# Antibody Fv variants against a Micromonospora HTH luxR-type domain-containing protein

Target, an HTH luxR-type domain-containing protein from Micromonospora: MTAPAAQAPAVEISPTDLRALRFLAAGYTVRQTGTRLGLTGSAIAMRLLRMREHIGATTNAHAIAIAVRTGQLDLTETTR

Starting Fv, with each chain numbered sequentially: VH: QVQLVQSGAELKKPGSSVKVSCKASGYSLTNRIINWVKQAPGQGLEWIGRILALNGSTHYNQDFKDKATLTVDKSTNTAYMELSSLRSEDTAVYYCARQADGSLRDWGQGTLVTVSS VL: DIQMTQSPSTLSASVGDRVTITCKASENVGERLSWYQQKPGKAPKLLIYGASIGQTGVPSRFSGSGSGTDFTLTISSLQPDDFATYYCGQLTLYSGTFGQGTKVEVK

Modelled complex:
């Protein structure tokens, strides 16, 4: 007997991290993303690293894909 | 632009069940999360649960675990909520809403379910 | 489960007033807090998400602040269209909770 194809529960991405991923997906650099979030360059870089480790992403692009696939991020809307 | 259109009002007797539909247009539900929310007359909002359409994964408020069942039909782009063993306290407007960015962004118009003997 | 408590439950105000509504979470929710507006007979409408991020199309007189457990919605100059009930809400992939609501009504 084979179990149905089960997906592991999606890992929660915080609203700040989702906002960061939205900026990155819009083509902003990490530094530019930090500026928009009121964070220093080192702070945003560390935050993104912790977020990637938390969700099992190897790159920021991979993190964006995870966020979209799990329904946490909708890139079809233009928001600032 | 996402629109969520819900099925019409229902008048039900205690002990029966009801299935409310929520049809999406403007987006495919496949990679979206649909939440359901109850609002009893004159009361606030109460979260029922949510479903990820891609794989049917659901999570429920503990208070609704034995009351509500959430499903999605991807071929018709429609989410459903079935309420079982209806009682008078189930009388409410029920909303579906699309989750994005940690919030409920697009809401259906609501479906009034009235349970009376 | 996380409980959300709004204050006040009802608020009487006049056009032009500065209106402040608070929401307290029973545990730290970080910035995971949204504000919704609801008018009688209508579905709720998202105003603010991520504690302070205004939804597209929402007038700038609406602002949100706070993090952790204490959150505030401010309407800087109340307009006739703003008489409504306001809800705070916390939503994750696995749970959701709303405050009991704050009715802003004509003084």
């Amino acid at each position: 007997m084979t179990a149905p194809a089960a997906q592991a529960p999606a890992v929660e991405i915080s609203p700040t991290d989702l906002r960061a991923l939205r900026f990155l997906a819009a083509g902003y650099t990490v530094r530019q993303t930090g500026t928009r979030l009121g964070l220093t360059g080192s702070a945003i870089a560390m935050r993104l690293l912790r977020m990637r480790e938390h969700i099992g992403a190897t790159t920021n692009a991979h993190a964006i894909a995870i966020a979209v696939r799990t329904g946490q991020l909708d890139l079809t809307e233009t928001t600032r | 632009q996402v629109q969520l259109v819900q099925s019409g009002a229902e008048l039900k007797k205690p002990g029966s069940s009801v299935k409310v539909s929520c049809k999406a247009s403007g987006y495919s539900l496949t990679n979206r999360i649909i939440n359901w929310v109850k609002q009893a007359p004159g009361q606030g909002l109460e979260w029922i649960g949510r479903i990820l359409a891609l794989n049917g994964s659901t999570h429920y408020n503990q208070d609704f675990k034995d009351k509500a069942t959430l499903t999605v039909d991807k071929s018709t782009n429609t989410a459903y909520m079935e309420l079982s063993s209806l009682r008078s306290e189930d009388t409410a407007v029920y909303y579906c809403a699309r989750q994005a960015d940690g919030s409920l962004r697009d809401w259906g118009q609501g479906t009034l379910v009235t349970v009376s003997s | 489960d996380i409980q959300m408590t709004q204050s006040p439950s009802t608020l009487s105000a006049s056009v032009g007033d500065r209106v402040t509504i608070t929401c307290k979470a029973s545990e730290n929710v970080g910035e995971r807090l949204s504000w919704y507006q609801q008018k009688p007979g209508k579905a709720p409408k998202l105003l603010i998400y991520g504690a302070s991020i205004g939804q597209t199309g929402v007038p700038s007189r609406f602002s949100g602040s706070g993090s952790g457990t204490d959150f505030t919605l401010t309407i800087s100059s109340l307009q006739p269209d703003d008489f409504a009930t306001y809800y705070c809400g916390q939503l994750t992939l696995y749970s959701g909770t709303f405050g009991q609501g704050t009715k802003v009504e004509v003084k």

All structures and outcomes here are computed rather than measured, so real binding may differ.

1. The variant with heavy arginine 32 to tryptophan is predicted to be worse than the reference, the best design so far, which here is the starting Fv. The arginine forms a salt bridge with target Asp74, whereas the tryptophan variant cannot be placed reliably on the target. A bulky, neutral ring is probably a poor substitute for a positive charge beside this acid. The edit is dropped.

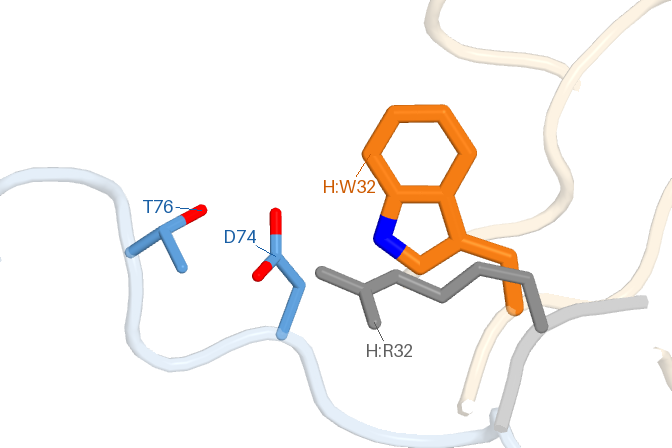
Heavy arginine 32 to tryptophan, with the old side chain in gray, the new one in orange, and target Asp74 and Thr76 in blue. Dashes in these pictures mark polar contacts in a single prediction; the discussion ignores those that don't recur across predictions.

2. With light leucine 93 to serine, the Fv is a weaker predicted binder than the reference. The leucine rests against target Ala10, Glu12 and Gln72, and its backbone hydrogen bonds to Glu12. With serine, no dependable binding arrangement emerges, which suggests that a small polar side chain cannot supply the packing needed here. Leucine stays.

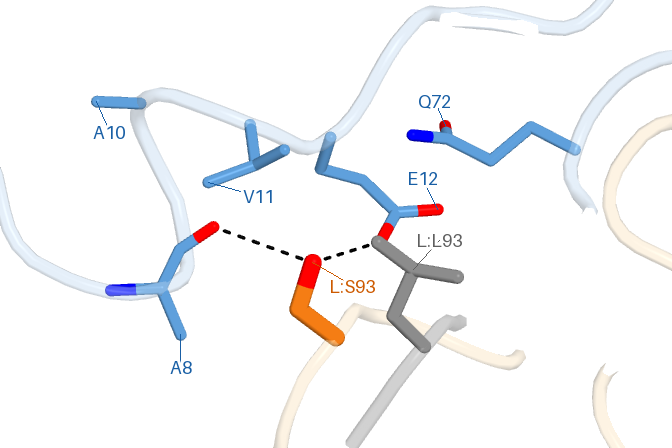
Light leucine 93 to serine, with target Ala10, Glu12 and Gln72.

3. Against the target, the heavy alanine 100 to tyrosine variant is expected to perform on par with the reference. Alanine only grazes target Gln72 and Asp74, while tyrosine lies against Asp74 and Glu77 and hydrogen bonds to the latter. However, heavy Arg105 loses its salt bridge to that same glutamate, so the exchange may cancel out. The edit is not kept.

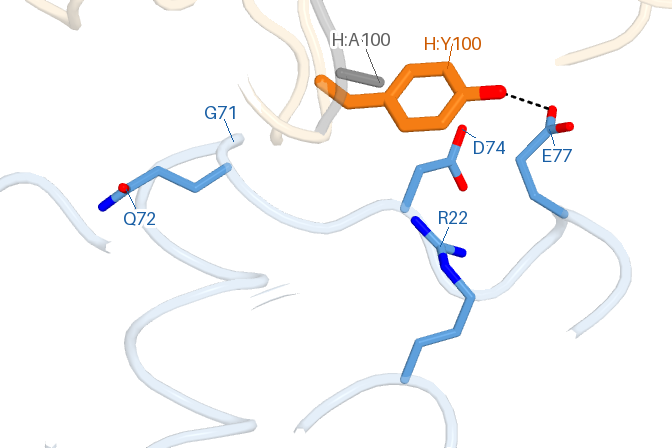
Heavy alanine 100 to tyrosine, with target Gln72, Asp74 and Glu77.

4. The outcome of heavy tyrosine 27 to histidine with heavy arginine 105 to isoleucine is no real change in predicted binding. Histidine reaches target Thr76, where tyrosine has no lasting contact. Isoleucine gives up the salt bridge and most of the packing with target Glu77, but also removes a positive charge near target Arg22. These effects plausibly balance, and neither edit is kept.

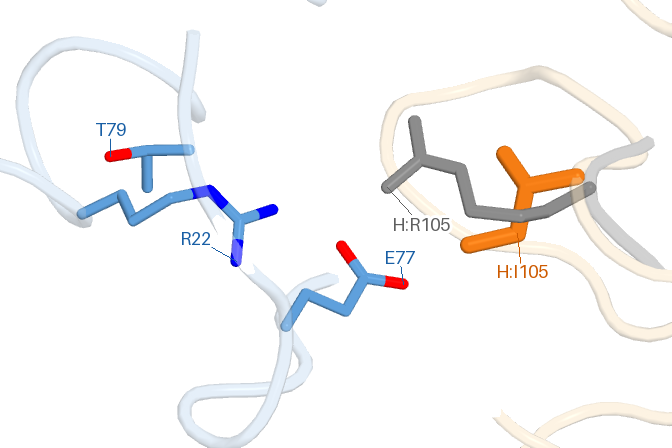
Heavy arginine 105 to isoleucine, with target Arg22, Glu77 and Thr79.

5. For heavy leucine 52 to phenylalanine with light tyrosine 94 to histidine, the computed verdict is inconsequential. Phenylalanine turns a marginal contact with target Thr70 into packing. Histidine loses the tyrosine's contact with target Pro9 and its hydrogen bond to the Ala10 backbone, and light Glu31 stops packing against target Pro15. A heavy-chain gain may be offsetting light-chain losses. The reference is unchanged.

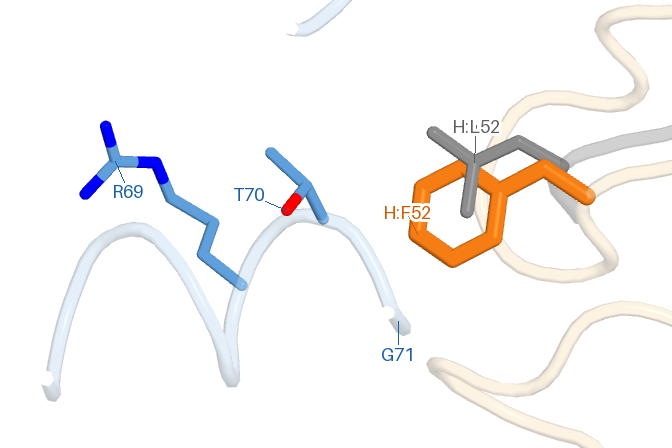
Heavy leucine 52 to phenylalanine, with target Arg69, Thr70 and Gly71.

6. With light isoleucine 53 to valine and light threonine 92 to serine, the Fv is a stronger predicted binder than the reference. Each edit removes one methyl group. Light position 53 still sits against target Arg19, and light position 92 still only brushes target Glu12, so the contacts do not explain the gain. Both edits enter the reference.

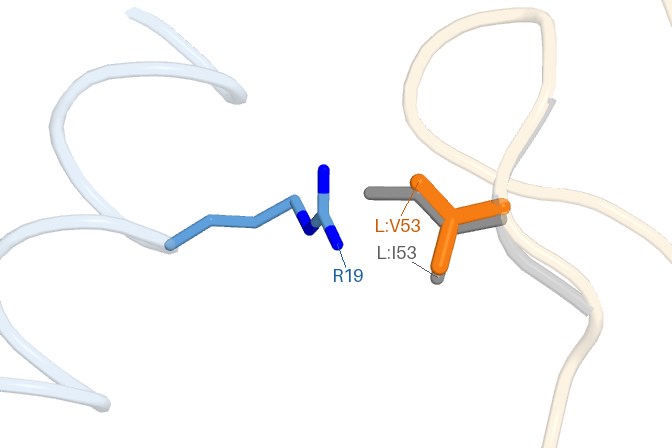
Light isoleucine 53 to valine, with target Arg19.

7. Against the target, the heavy glycine 102 to isoleucine variant is expected to perform far worse than the reference. This CDR-H3 glycine makes only glancing contact with target Leu18, and the isoleucine variant yields no trustworthy complex. A nonpolar side chain that branches next to the backbone may fit neither the loop's shape nor the surface facing it. The edit is dropped.

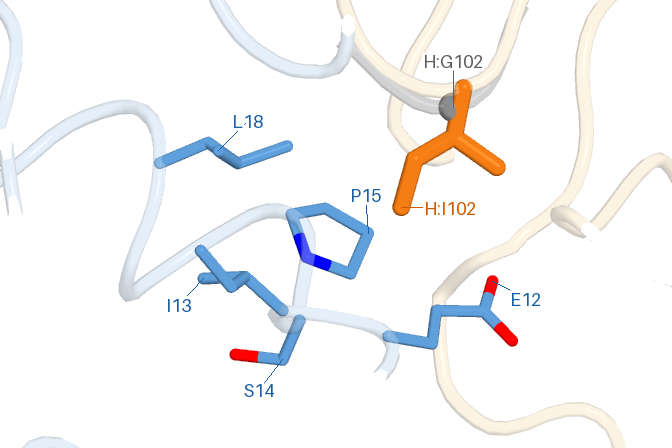
Heavy glycine 102 to isoleucine, with target Glu12, Pro15 and Leu18.

8. The outcome of heavy asparagine 31 to threonine is essentially unchanged predicted binding. Asparagine skims target Val68, Arg69 and Gly71, while threonine settles against Val68. Its methyl group suits a valine neighbour, but one small nonpolar contact apparently adds little. Asparagine stays.

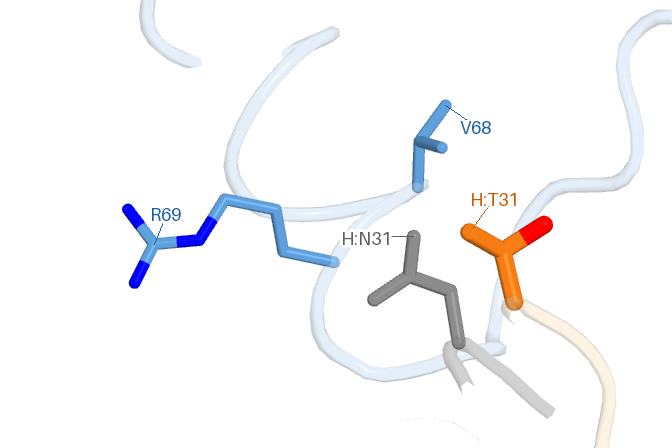
Heavy asparagine 31 to threonine, with target Val68 and Arg69.

9. For heavy arginine 98 to tyrosine with light serine 92 to arginine, the computed verdict is detrimental. Heavy Arg98 forms salt bridges with target Asp74 and Glu77, whereas tyrosine offers only a hydrogen bond to Asp74. Heavy Asp101 also loses its backbone hydrogen bond with target Gln72. The new light arginine packs against target Glu12, and some like-charge pairings disappear, without making up the difference. The lost salt bridges are a likely cause, although this round does not separate the edits. Both are dropped.

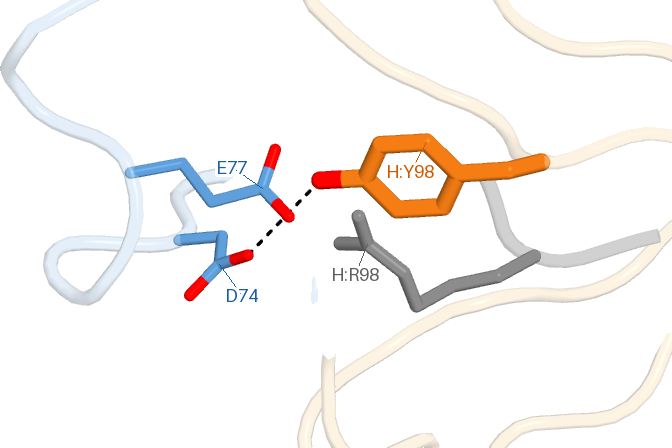
Heavy arginine 98 to tyrosine, with target Asp74 and Glu77.

10. With heavy glycine 102 to histidine, the Fv is a stronger predicted binder than the reference. Where glycine hardly reaches the target, histidine hydrogen bonds to Glu12 and the Ile13 backbone and packs against Glu12 and Pro15. Light Arg32 loses its packing with target Glu12, and heavy Arg105 no longer lies near target Arg22. Given the result with isoleucine, the benefit probably depends on a flat, polar ring that can hydrogen bond as it fills the space. The edit is carried forward.

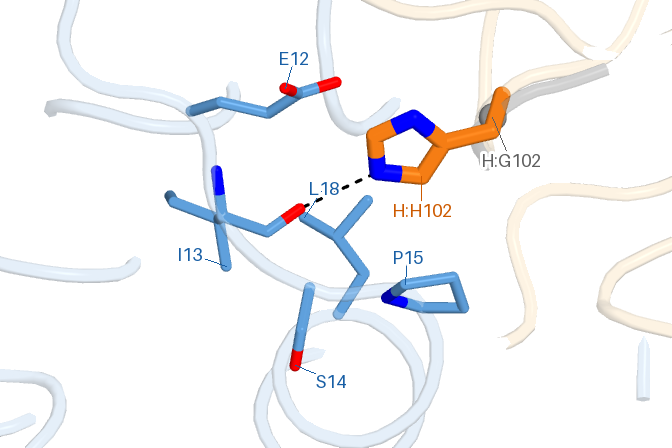
Heavy glycine 102 to histidine, with target Glu12, Ile13 and Pro15.

11. Against the target, the variant with heavy alanine 100 to threonine and light arginine 32 to glutamate is expected to perform far worse than the reference. Threonine replaces faint contacts with hydrogen bonds to target Arg22 and the Asp74 backbone. Glutamate keeps the contact with target Pro15 but puts a negative charge beside target Glu12, which loses its hydrogen bond to heavy His102. Repulsion is a plausible explanation, though neither edit is tested alone. Neither is kept.

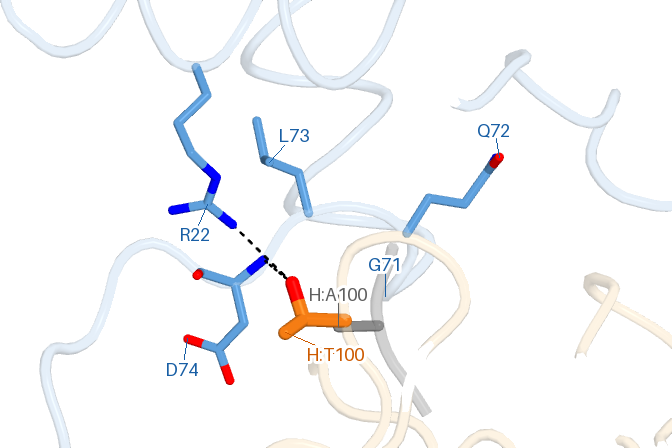
Heavy alanine 100 to threonine, with target Arg22, Gln72 and Asp74.

12. The outcome of light valine 53 to leucine with light glutamine 55 to lysine is a gain in predicted binding. Leucine lies against target Arg19, as valine does. Glutamine grazes target Glu77 and Thr79, lysine holds no consistent contact, and light Glu31 loses a hydrogen bond to target Thr16. These contacts do not account for the gain, although longer-range attraction between lysine and the target's acids is possible. Both edits join the reference.

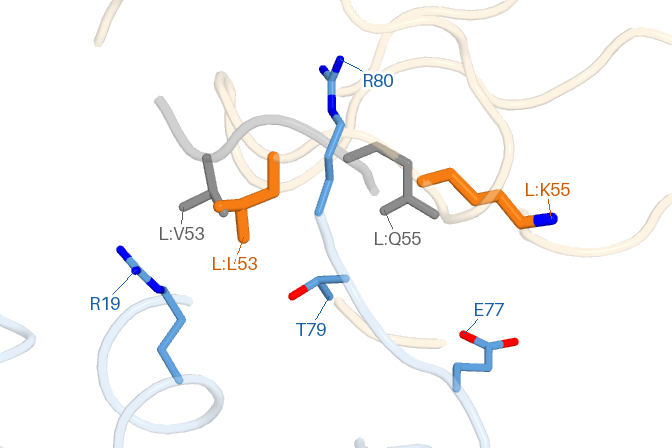
Light valine 53 to leucine and light glutamine 55 to lysine, with target Arg19, Glu77 and Thr79.

13. For light tyrosine 94 to arginine, the computed verdict is inconsequential. Tyrosine packs against target Pro9 and hydrogen bonds to the Ala10 backbone, while arginine merely brushes target Glu12. Together with round 5, this suggests that the tyrosine's contacts are dispensable. The reference keeps tyrosine.

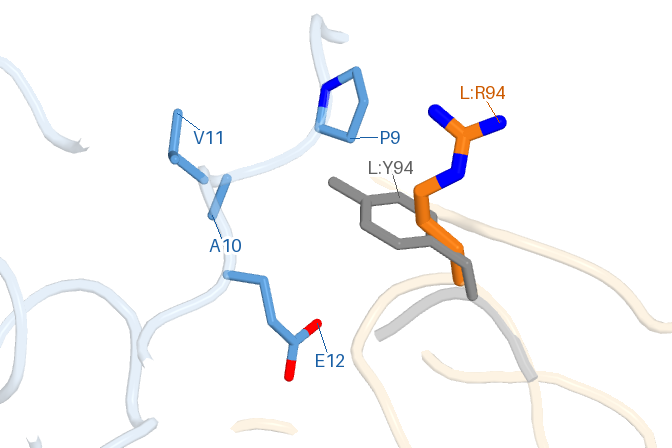
Light tyrosine 94 to arginine, with target Pro9, Ala10 and Glu12.

14. With light leucine 93 to tyrosine, the Fv is a weaker predicted binder than the reference. Tyrosine preserves the packing with target Ala10 and Glu12 and the backbone hydrogen bond to Glu12, but loses target Gln72. Since serine also fares worse, the site seems to suit a medium-sized aliphatic side chain that touches both target segments. Leucine is retained.

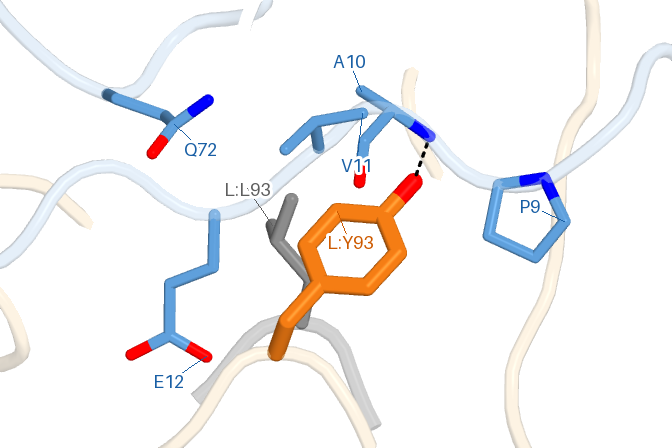
Light leucine 93 to tyrosine, with target Ala10, Glu12 and Gln72.

15. Against the target, the variant with heavy alanine 100 to aspartate and light arginine 32 to isoleucine is expected to perform far worse than the reference. Unlike alanine, aspartate forms a salt bridge with target Arg22 and a hydrogen bond to the Asp74 backbone, but its charge sits close to both Asp74 and Glu77. Isoleucine still touches target Pro15 but lacks the salt bridge to Glu12 that arginine makes in this reference. Heavy Asn31 and Leu54 also lose their packing with target Arg69. Either charge change could be responsible, and both edits are dropped.

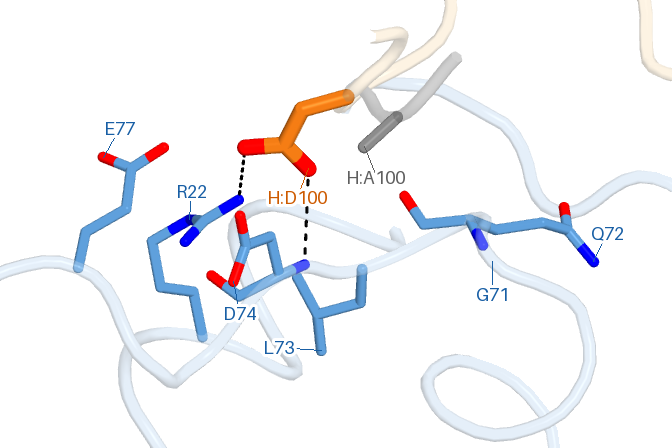
Heavy alanine 100 to aspartate, with target Arg22, Asp74 and Glu77.

16. The outcome of heavy asparagine 55 to tryptophan with heavy serine 57 to tyrosine is a large loss of predicted binding. Neither original CDR-H2 residue engages the target consistently. Tryptophan meets target Arg69 and Thr70, and tyrosine lies along target Ala6 to Pro9, hydrogen bonding to the backbone there. Meanwhile heavy Leu54 loses target Arg69, and light Leu93 loses its backbone hydrogen bond to target Glu12. The large rings may gain their contacts by displacing more useful ones. The reference stands.

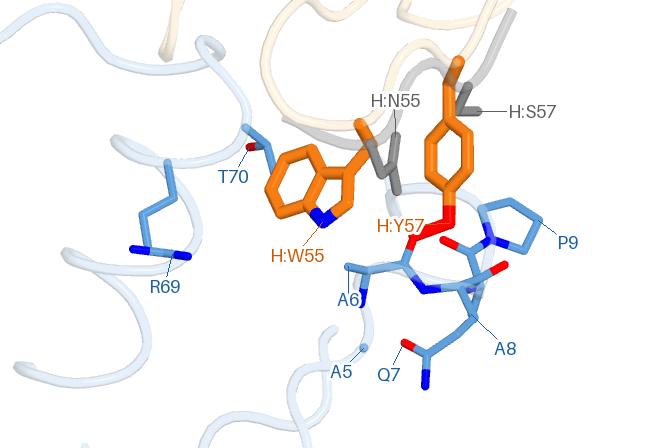
Heavy asparagine 55 to tryptophan and heavy serine 57 to tyrosine, with target Ala6 to Pro9, Arg69 and Thr70.

17. For light glutamate 31 to valine, the computed verdict is beneficial. Both side chains rest against target Pro15, and the glutamate's hydrogen bond to target Thr16 is already absent from the reference. A compact nonpolar group probably suits the proline ring better than a carboxylate without a partner. Heavy His102 also gains packing with target Leu18. The edit is carried forward.

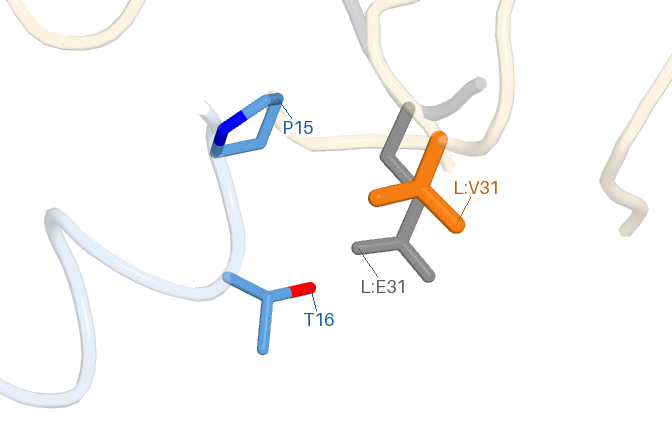
Light glutamate 31 to valine, with target Pro15 and Thr16.

18. With light threonine 56 to glutamate, the Fv is predicted to bind comparably to the reference. Threonine hydrogen bonds to the backbone of target Thr78, and glutamate packs against that residue instead. This exchange near the end of the target chain appears to matter little, and threonine stays.

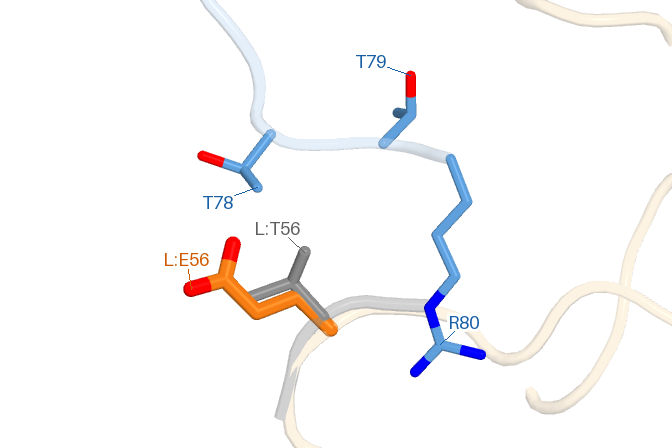
Light threonine 56 to glutamate, with target Thr78, Thr79 and Arg80.

## The best design

The reference set in round 17 is the best design overall and is predicted to bind far better than the start. It differs from the start at heavy His102 and at light Val31, Leu53, Lys55 and Ser92, and its interface is modelled with confidence.

Its sequence: VH: QVQLVQSGAELKKPGSSVKVSCKASGYSLTNRIINWVKQAPGQGLEWIGRILALNGSTHYNQDFKDKATLTVDKSTNTAYMELSSLRSEDTAVYYCARQADHSLRDWGQGTLVTVSS VL: DIQMTQSPSTLSASVGDRVTITCKASENVGVRLSWYQQKPGKAPKLLIYGASLGKTGVPSRFSGSGSGTDFTLTISSLQPDDFATYYCGQLSLYSGTFGQGTKVEVK

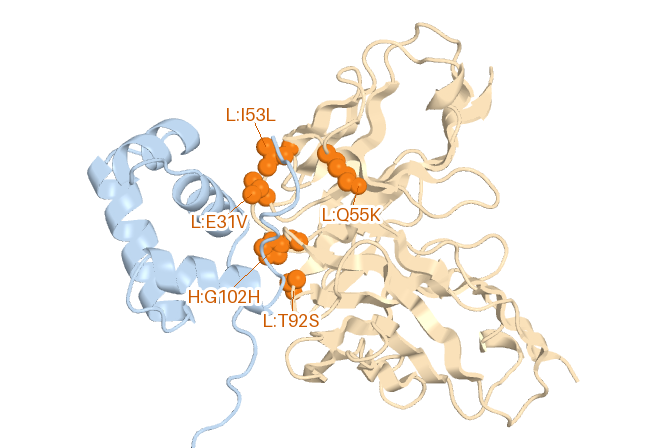
The whole final complex, with the target in pale blue, the Fv in pale orange and the side chains that differ from the start as orange spheres.

## What this target wants from a binder

The predictions favor positive charge facing target Asp74 and Glu77. Heavy Arg98 bridges both acids, while heavy Asp101 pairs with target Arg22 and bonds to the Gln72 backbone. Heavy Arg105 also pairs with target Glu77 but looks more replaceable. Arginine is preferred to tryptophan at heavy position 32, although its salt bridge is not among the final contacts.

Along target Glu12 to Arg19, they favor closely fitted side chains. Heavy position 102 does best with histidine, which combines hydrogen bonding with packing. Aliphatic residues suit the light chain here: valine at 31 against target Pro15, and leucine at 93 between target Ala10, Glu12 and Gln72. Light Leu53 covers target Arg19, but like light Lys55 and Ser92 it is supported only by paired edits.

At target Arg69 to Gln72, heavy Asn31, Ile33 and Leu54 supply the modelled packing. Heavy position 31 and light positions 56 and 94 tolerate the replacements tried, and heavy position 100 accepts tyrosine.

The predictions disfavor isoleucine at heavy 102, serine or tyrosine at light 93, and large aromatics together at heavy 55 and 57. They also disfavor replacing light Arg32 while placing threonine or aspartate at heavy 100. Several of the poorest variants add hydrogen bonds, so a new contact is best weighed against nearby charges and the contacts it displaces.